Substitutions in a nanobody against a Thermococcus DUF2283 protein

The target is a DUF2283 domain-containing protein from Thermococcus.

Target sequence: MENNVKIIDYDPLGDSLFVRIPEGEYESSVQLDDIILDMGRINSKPGVIGLEILDASKKFKISPYLLSRGVQELHAEIKIGKKEIVVSVFIRVLQRGKRKEDRMEFLASNQGLPPLNAMI

Starting nanobody, numbered sequentially along the chain: QVQLQESGGGLVQAGGSLKLSCTASGLTFSSYSMGWFRQIARKKREFVASISSDGGSTNYLDSVKGRFIISRDDAKNTLYLQMNSLKPEDTAVYYCAAAPRDLGSGNFHRYIYWGQGTQVTVSS

Here is the predicted structure of the unmutated complex.
Amino acid sequence: MENNVKIIDYDPLGDSLFVRIPEGEYESSVQLDDIILDMGRINSKPGVIGLEILDASKKFKISPYLLSRGVQELHAEIKIGKKEIVVSVFIRVLQRGKRKEDRMEFLASNQGLPPLNAMI
Amino acid sequence: QVQLQESGGGLVQAGGSLKLSCTASGLTFSSYSMGWFRQIARKKREFVASISSDGGSTNYLDSVKGRFIISRDDAKNTLYLQMNSLKPEDTAVYYCAAAPRDLGSGNFHRYIYWGQGTQVTVSS
Repeated sequence: MENNVKIIDYDPLGDSLFVRIPEGEYESSVQLDDIILDMGRINSKPGVIGLEILDASKKFKISPYLLSRGVQELHAEIKIGKKEIVVSVFIRVLQRGKRKEDRMEFLASNQGLPPLNAMI
Repeated sequence: QVQLQESGGGLVQAGGSLKLSCTASGLTFSSYSMGWFRQIARKKREFVASISSDGGSTNYLDSVKGRFIISRDDAKNTLYLQMNSLKPEDTAVYYCAAAPRDLGSGNFHRYIYWGQGTQVTVSS
């Protein structure tokens, strides 16, 4: 599996965390509650090329200031099954020199996406 | 195939005005948030302005607020940037960009389609 560069960004005005694979070719977006998946292709293969987490400071209970400056790692496992989609998100921030980690799962019904497992 | 094409750039004296246009094809224009970015040679692209898909929300770089006005005409698939009270530091290549949803930030990685740019040069 190819190792793709990703971009992580936090928008304090919109309170959203964003991940993008810049080489990905965009096809469509699907909103799953407070998660938006950007579907597309990476090297001509179907994949998830972007992820946005809405209301991120409230979801993780991490201040917008810390999200703007202290995100060390953000990634997600996306499992698109026949009937359901599971998005498992991991975040690590530094707070006063200490690492703080959190994990969250988001569940939704699959309303027509082809099955796919992806990491972003 | 999605294409964005900028026009309206040129040379103008300080204090003058220009209006940039960006025509879009190959996409449902009304579904996209649009933005303008600019780039001085060998520097990173800088956010200038954005407008939401429904036109109801705009954002501006602080240094252009009150001088630049972003607008859109969905019937013509066209994005505009009215640039007033131009200063030499506004000299740059200006890029039109499209994102698949409304954005609060000027992070260029959220924009998925880009034009080729139009040069704006402001002389003193």

All structures here are computed, and every verdict on binding comes from calculation rather than measurement.

Problem: What happens when the starting nanobody receives Y113->W in its CDR3 loop?

Solution: Computed binding goes up. The tyrosine only grazes target Y26, whereas the tryptophan rests against it. The broader indole ring probably reaches an aromatic surface that the smaller ring mostly misses. This variant becomes the current lead.

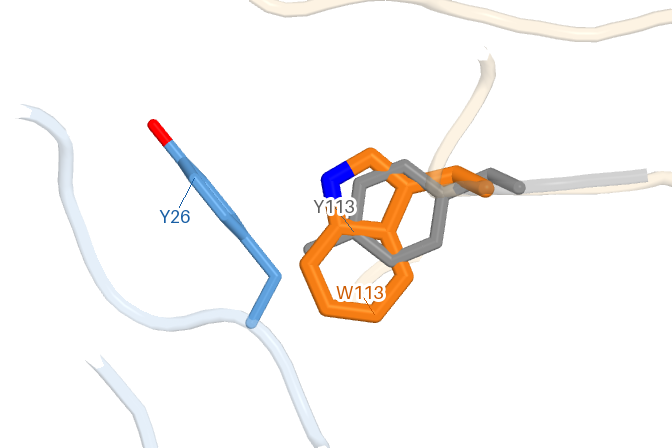
Y113->W beside target Y26, with the old side chain in gray, the new one in orange and target residues in blue. Only one of the repeated predictions is pictured each time, with dashes for its possible hydrogen bonds; only those that persist from model to model count as bonds in the text.

Problem: How does the current lead respond to N107->H, also in CDR3?

Solution: The variant is expected to be a much stronger binder. The asparagine lies against target D9 and hydrogen-bonds to it. Histidine keeps those interactions and extends the same packing and hydrogen bonding to target D11. Its ring, with a nitrogen on either side, seems well suited to spanning neighboring carboxylates. H107 joins W113 in the current lead.

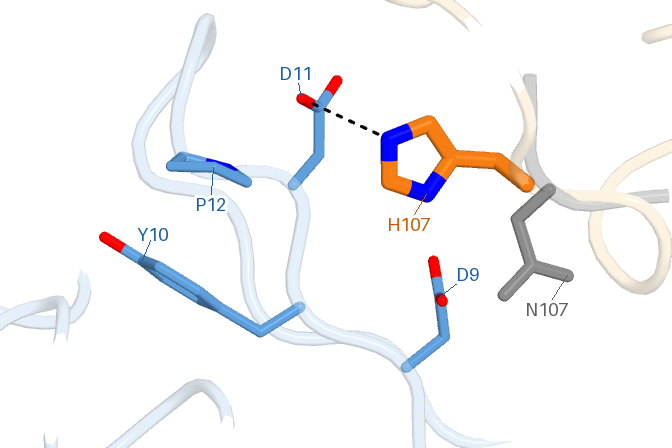
N107->H with target D9, Y10, D11 and P12.

Problem: What is the effect of making the CDR3 substitutions F108->E and H109->N together?

Solution: The pair is favored by the calculation. Position 108 has no lasting contact with the target as either residue. At 109, asparagine stays against target I7, as histidine did, and adds a backbone hydrogen bond to target R20. That bond may help, but the gain cannot be assigned to either substitution alone. Both are carried into the current lead.

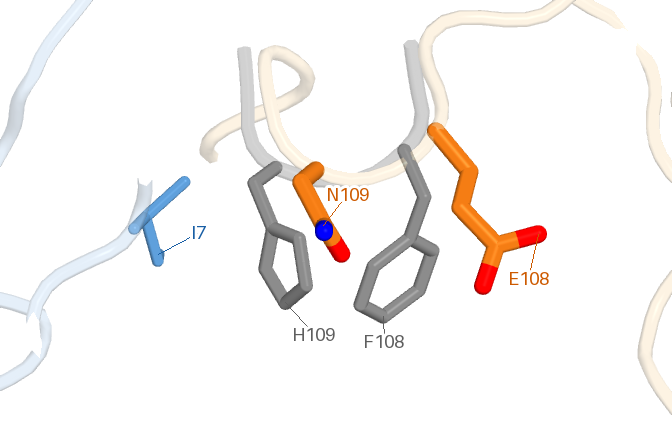
F108->E and H109->N with target I7.

Problem: How does E108->P compare with the current lead?

Solution: It comes out behind in the prediction. Neither glutamate nor proline holds steady contact with the target, but elsewhere in the loop the backbone of G104 loses its hydrogen bond to target D11. Proline restricts the backbone, so it may reshape CDR3 from a position outside the interface. E108 stays.

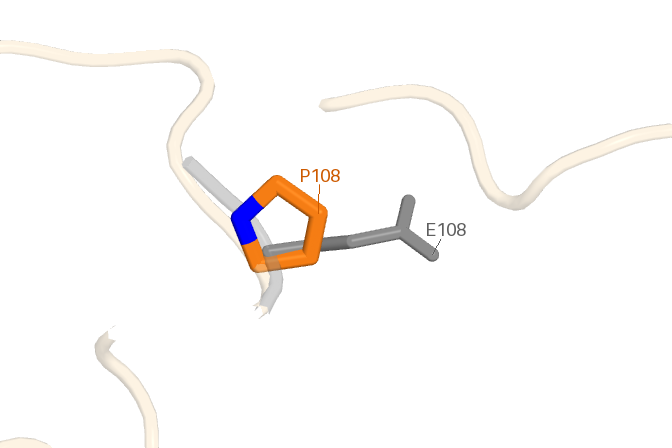
E108->P, with no target residue near enough to be drawn.

Problem: What does G104->P do to the current lead?

Solution: Computed binding goes down. Proline sits against target D11, but the backbone hydrogen bond that glycine makes to that residue is gone. Proline has no amide hydrogen to donate and little of glycine's freedom to bend, and its new contact apparently does not compensate. G104 is kept.

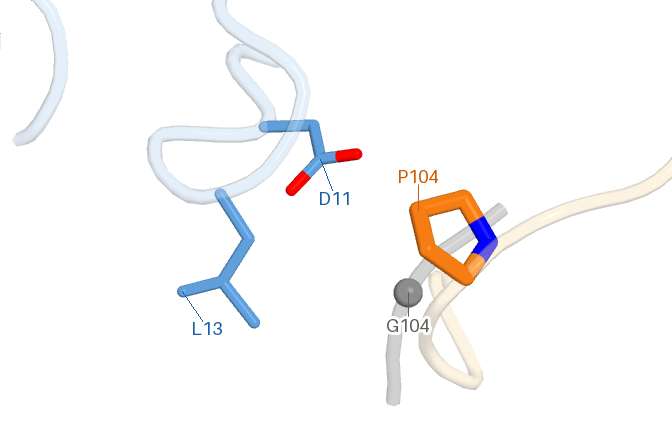
G104->P with target D11 and L13.

Problem: What follows from R110->K in CDR3?

Solution: This variant is strongly disfavored by the calculation. The arginine forms salt bridges with target D9 and E52, hydrogen-bonds to the S16 side chain and the backbones of D9 and S16, and lies along D9 and F18. Lysine keeps the E52 salt bridge and the bond to the S16 side chain, but pairs with D11 in place of D9 and loses the backbone bonds and F18.

Nearby, the binder's N109 picks up target D9 and F18, while H107 loses its hydrogen bond to D11 and R101 no longer presses against E52. Charge alone seems insufficient: arginine's flat guanidinium group can donate hydrogen bonds over a wider span than lysine's amine. The current lead retains R110.

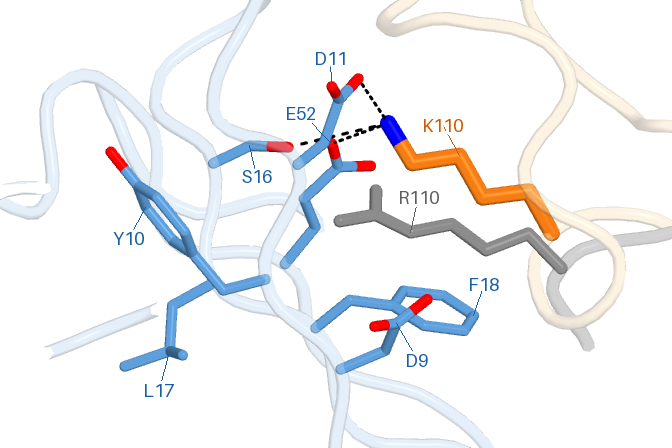
R110->K with target residues including D9, D11, S16, F18 and E52.

Problem: How does the combination of N109->P and R110->N fare?

Solution: It falls far behind in the prediction. The model cannot place this nanobody reliably, so no new contacts can be described. In the current lead, N109 engages target I7 and R20, and R110 holds the network around D9, S16 and E52. A short, neutral asparagine is unlikely to replace that arginine, and proline may strain the loop, but their effects cannot be separated. Neither is adopted.

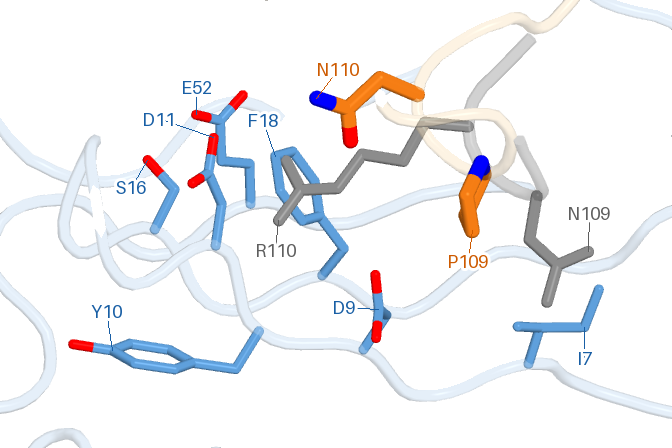
N109->P and R110->N with target residues including I7, D9, S16, F18 and E52.

Problem: What is predicted for W113->L?

Solution: A much weaker binder is expected. Tryptophan leans on target Y26, while leucine finds no consistent contact. The hydrogen bonds from the binder's G104 and H107 to target D11 also disappear. Taken with the starting tyrosine, this suggests that position 113 needs a large ring to reach Y26, and that being hydrophobic is not enough. W113 remains.

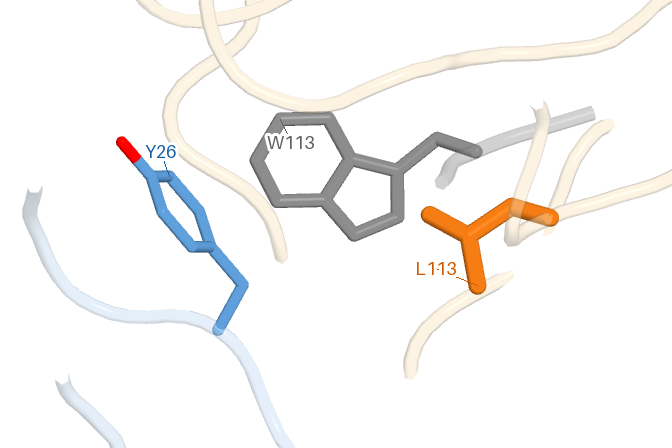
W113->L with target Y26.

Problem: What happens when P100->F, in CDR3, is paired with R110->H?

Solution: Computed binding drops sharply, and no trustworthy arrangement of the complex emerges. The substitutions remove a proline that rests on target Y26 and the arginine that bridges D9 and E52. Histidine is shorter and usually uncharged, so the change at 110 could account for the drop, but the phenylalanine cannot be judged independently. The current lead is unchanged.

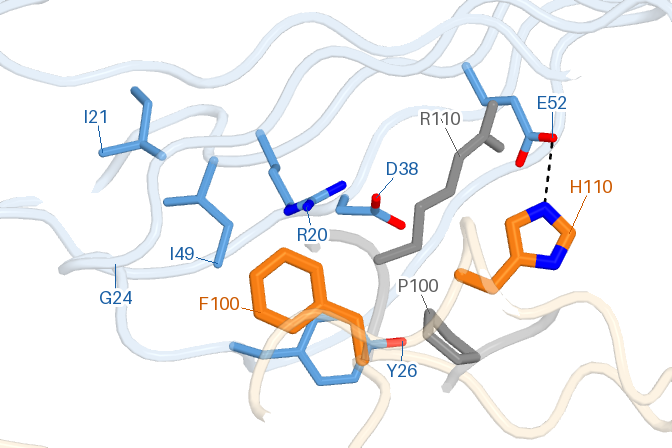
P100->F and R110->H with target residues including R20, Y26, D38 and E52.

Problem: Where does G104->Y stand against the current lead?

Solution: It is disfavored by the calculation. Glycine's backbone hydrogen bond to target D11 is lost, the tyrosine makes no stable contact in return, and the binder's H107 loses its own bond to D11. Tyrosine has the amide hydrogen that proline lacks, so the likelier common explanation is that this stretch of loop needs glycine's small size or flexibility. Glycine stays.

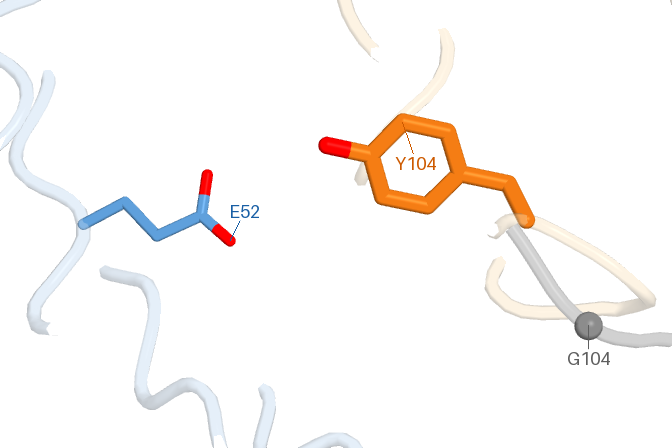
G104->Y with target E52, the old binder overlaid on the new pose.

Problem: What do P100->V and G104->I do together?

Solution: The variant is expected to be a weaker binder. Valine touches target Y26 as proline does, but isoleucine has no steady partner, and the G104 and H107 hydrogen bonds to target D11 vanish. Some contacts appear: the binder's S105 hydrogen-bonds to D11, N109 meets D9, and I112 meets R20. The losses resemble those with tyrosine at 104, which points toward the isoleucine without clearing the valine. Both substitutions are dropped.

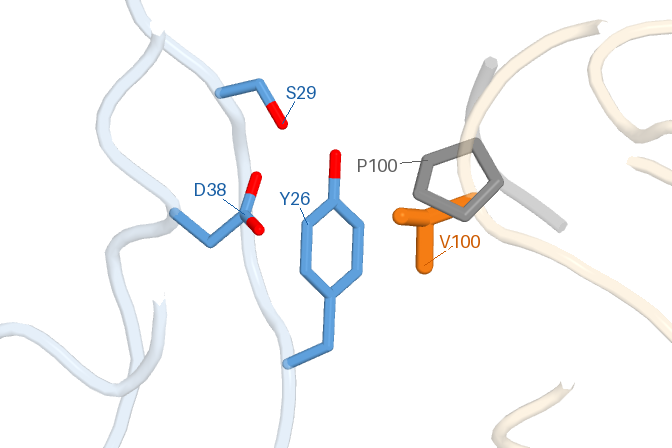
P100->V with target Y26, S29 and D38.

Problem: How does the current lead respond to P100->D alone?

Solution: Computed binding goes down. Aspartate preserves proline's contact with target Y26 and adds a salt bridge to R20, but the nanobody shifts on the target. The binder's R101 gains contact with Y26, L103 with F18, and N109 with D9. Meanwhile R101 loses its packing against E52, N109 leaves I7, and G104 no longer bonds to D11. Proline's rigidity may help position the loop, which would explain why a new salt bridge brings no net benefit. P100 is retained.

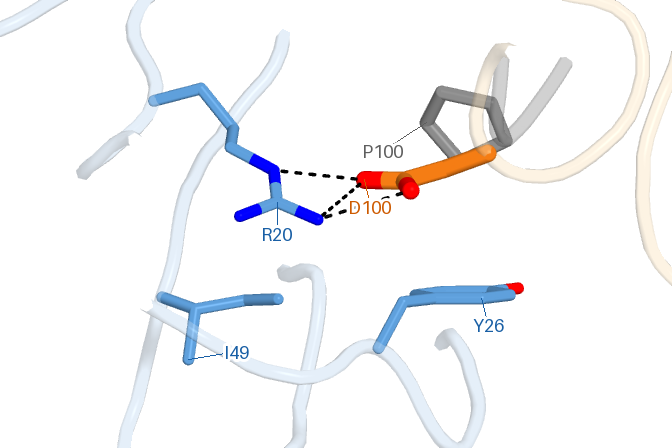
P100->D with target R20, Y26 and I49, the old binder overlaid on the new pose.

Problem: What is the result of R110->G?

Solution: The variant comes out far behind in the prediction. Arginine's salt bridges and hydrogen bonds are gone, leaving only a faint brush with target F18, and the nanobody settles differently. The binder's G106 backbone now bonds to target D11, and H107 contacts Y10 and bonds to S16. However, G104 and H107 lose their bonds to D11, and R101 loses its bond to S29. R110 appears to hold the surrounding loop in register, and it stays in the current lead.

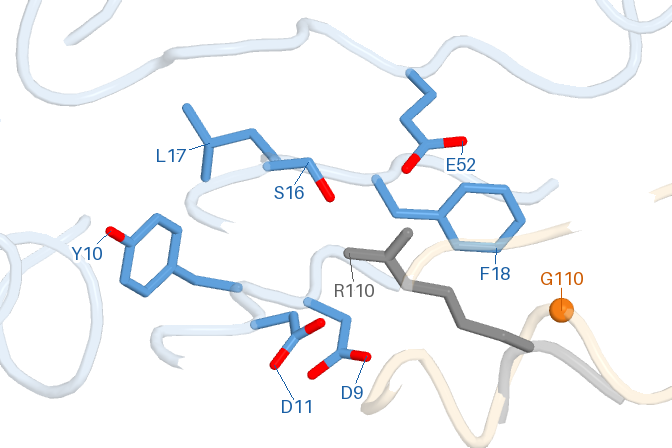
R110->G with target residues including D9, S16, F18 and E52.

Problem: How does the CDR3 substitution R101->H fare?

Solution: It is heavily disfavored by the calculation. The arginine hydrogen-bonds to target S29, lies against I36 and E52, and forms salt bridges with D38 and E52. Histidine keeps the packing, but loses S29 and offers the carboxylates only hydrogen bonds. This acidic patch probably rewards a full positive charge on a long side chain. R101 is kept.

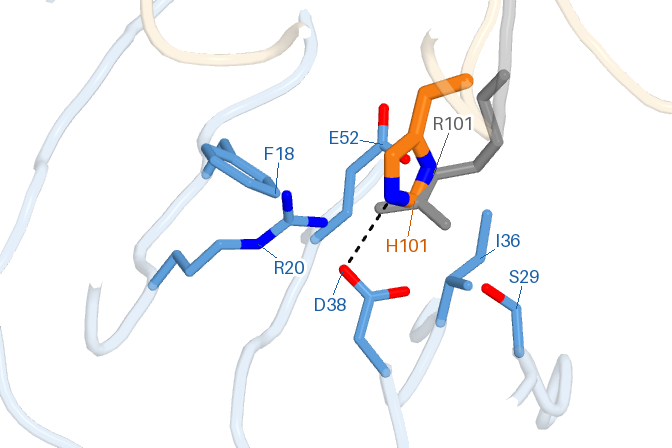
R101->H with target residues including S29, I36, D38 and E52.

Problem: What does the calculation make of R110->Y?

Solution: It predicts a much weaker binder, with no dependable placement on the target. Tyrosine could in principle pack against target F18 and donate a hydrogen bond, but it cannot form arginine's salt bridges with D9 and E52. As with the other replacements here, supplying only part of arginine's chemistry seems inadequate. The current lead stands.

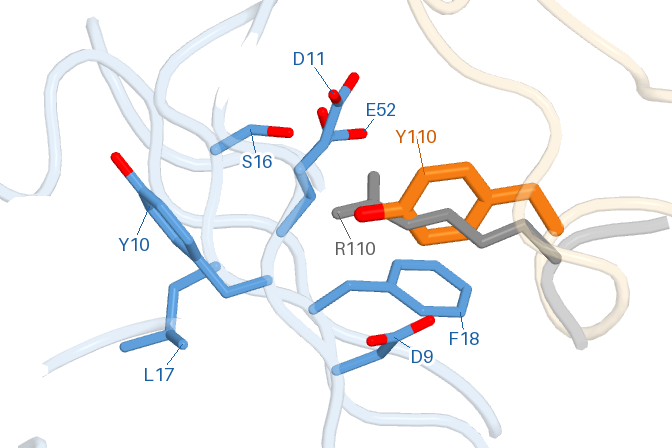
R110->Y with target residues including D9, S16, F18 and E52.

Problem: What happens with R101->E?

Solution: Computed binding falls steeply, and the position of the nanobody becomes too uncertain for contacts to be read. Glutamate would bring a negative charge to the spot where arginine pairs with target D38 and E52, so repulsion is a likely cause. This agrees with the histidine result in suggesting a need for positive charge. R101 remains.

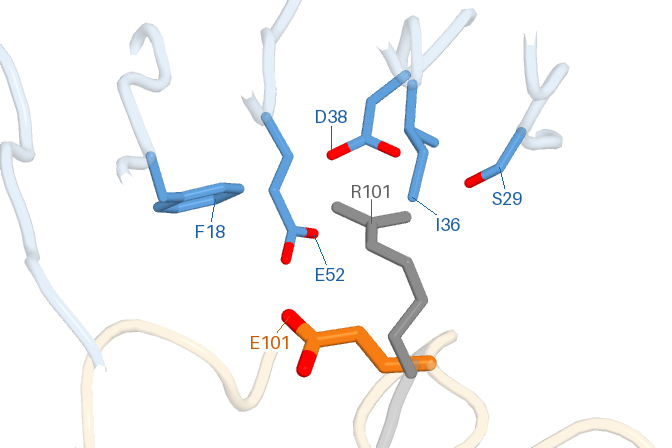
R101->E with target residues including S29, I36, D38 and E52, the variant overlaid on the earlier design's pose.

The best design overall carries N107->H, F108->E, H109->N and Y113->W. It is expected to be a much stronger binder than the starting nanobody, and its interface is modelled with confidence.

Final sequence: QVQLQESGGGLVQAGGSLKLSCTASGLTFSSYSMGWFRQIARKKREFVASISSDGGSTNYLDSVKGRFIISRDDAKNTLYLQMNSLKPEDTAVYYCAAAPRDLGSGHENRYIWWGQGTQVTVSS

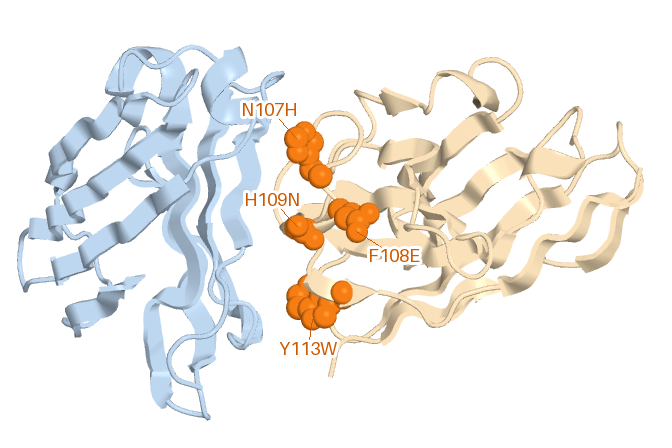
The whole final complex, with the target in pale blue, the binder in pale orange and the side chains that differ from the start as orange spheres.

Against this target, the predictions favor a CDR3 that presents arginines to the acidic residues on the target's strands. R101 serves target D38 and E52 along with S29 and I36, while R110 serves D9 and E52 along with S16 and F18. Around them, the calculation prefers histidine at 107 to span target D9 and D11, and glycine at 104 to bring the backbone to D11. Target Y26 is best met by a large aromatic side chain at 113, accompanied by P100 and I112. N109, which contacts target I7 and R20, is favored together with E108, though only as a pair.

The predictions argue against replacing either arginine, even with lysine at 110, and against an acid at 101 or leucine at 113. They also disfavor a side chain at 104, proline at 108 and aspartate at 100. A new contact tends not to pay when it comes at the cost of the loop's existing hydrogen bonds, especially those to target D11.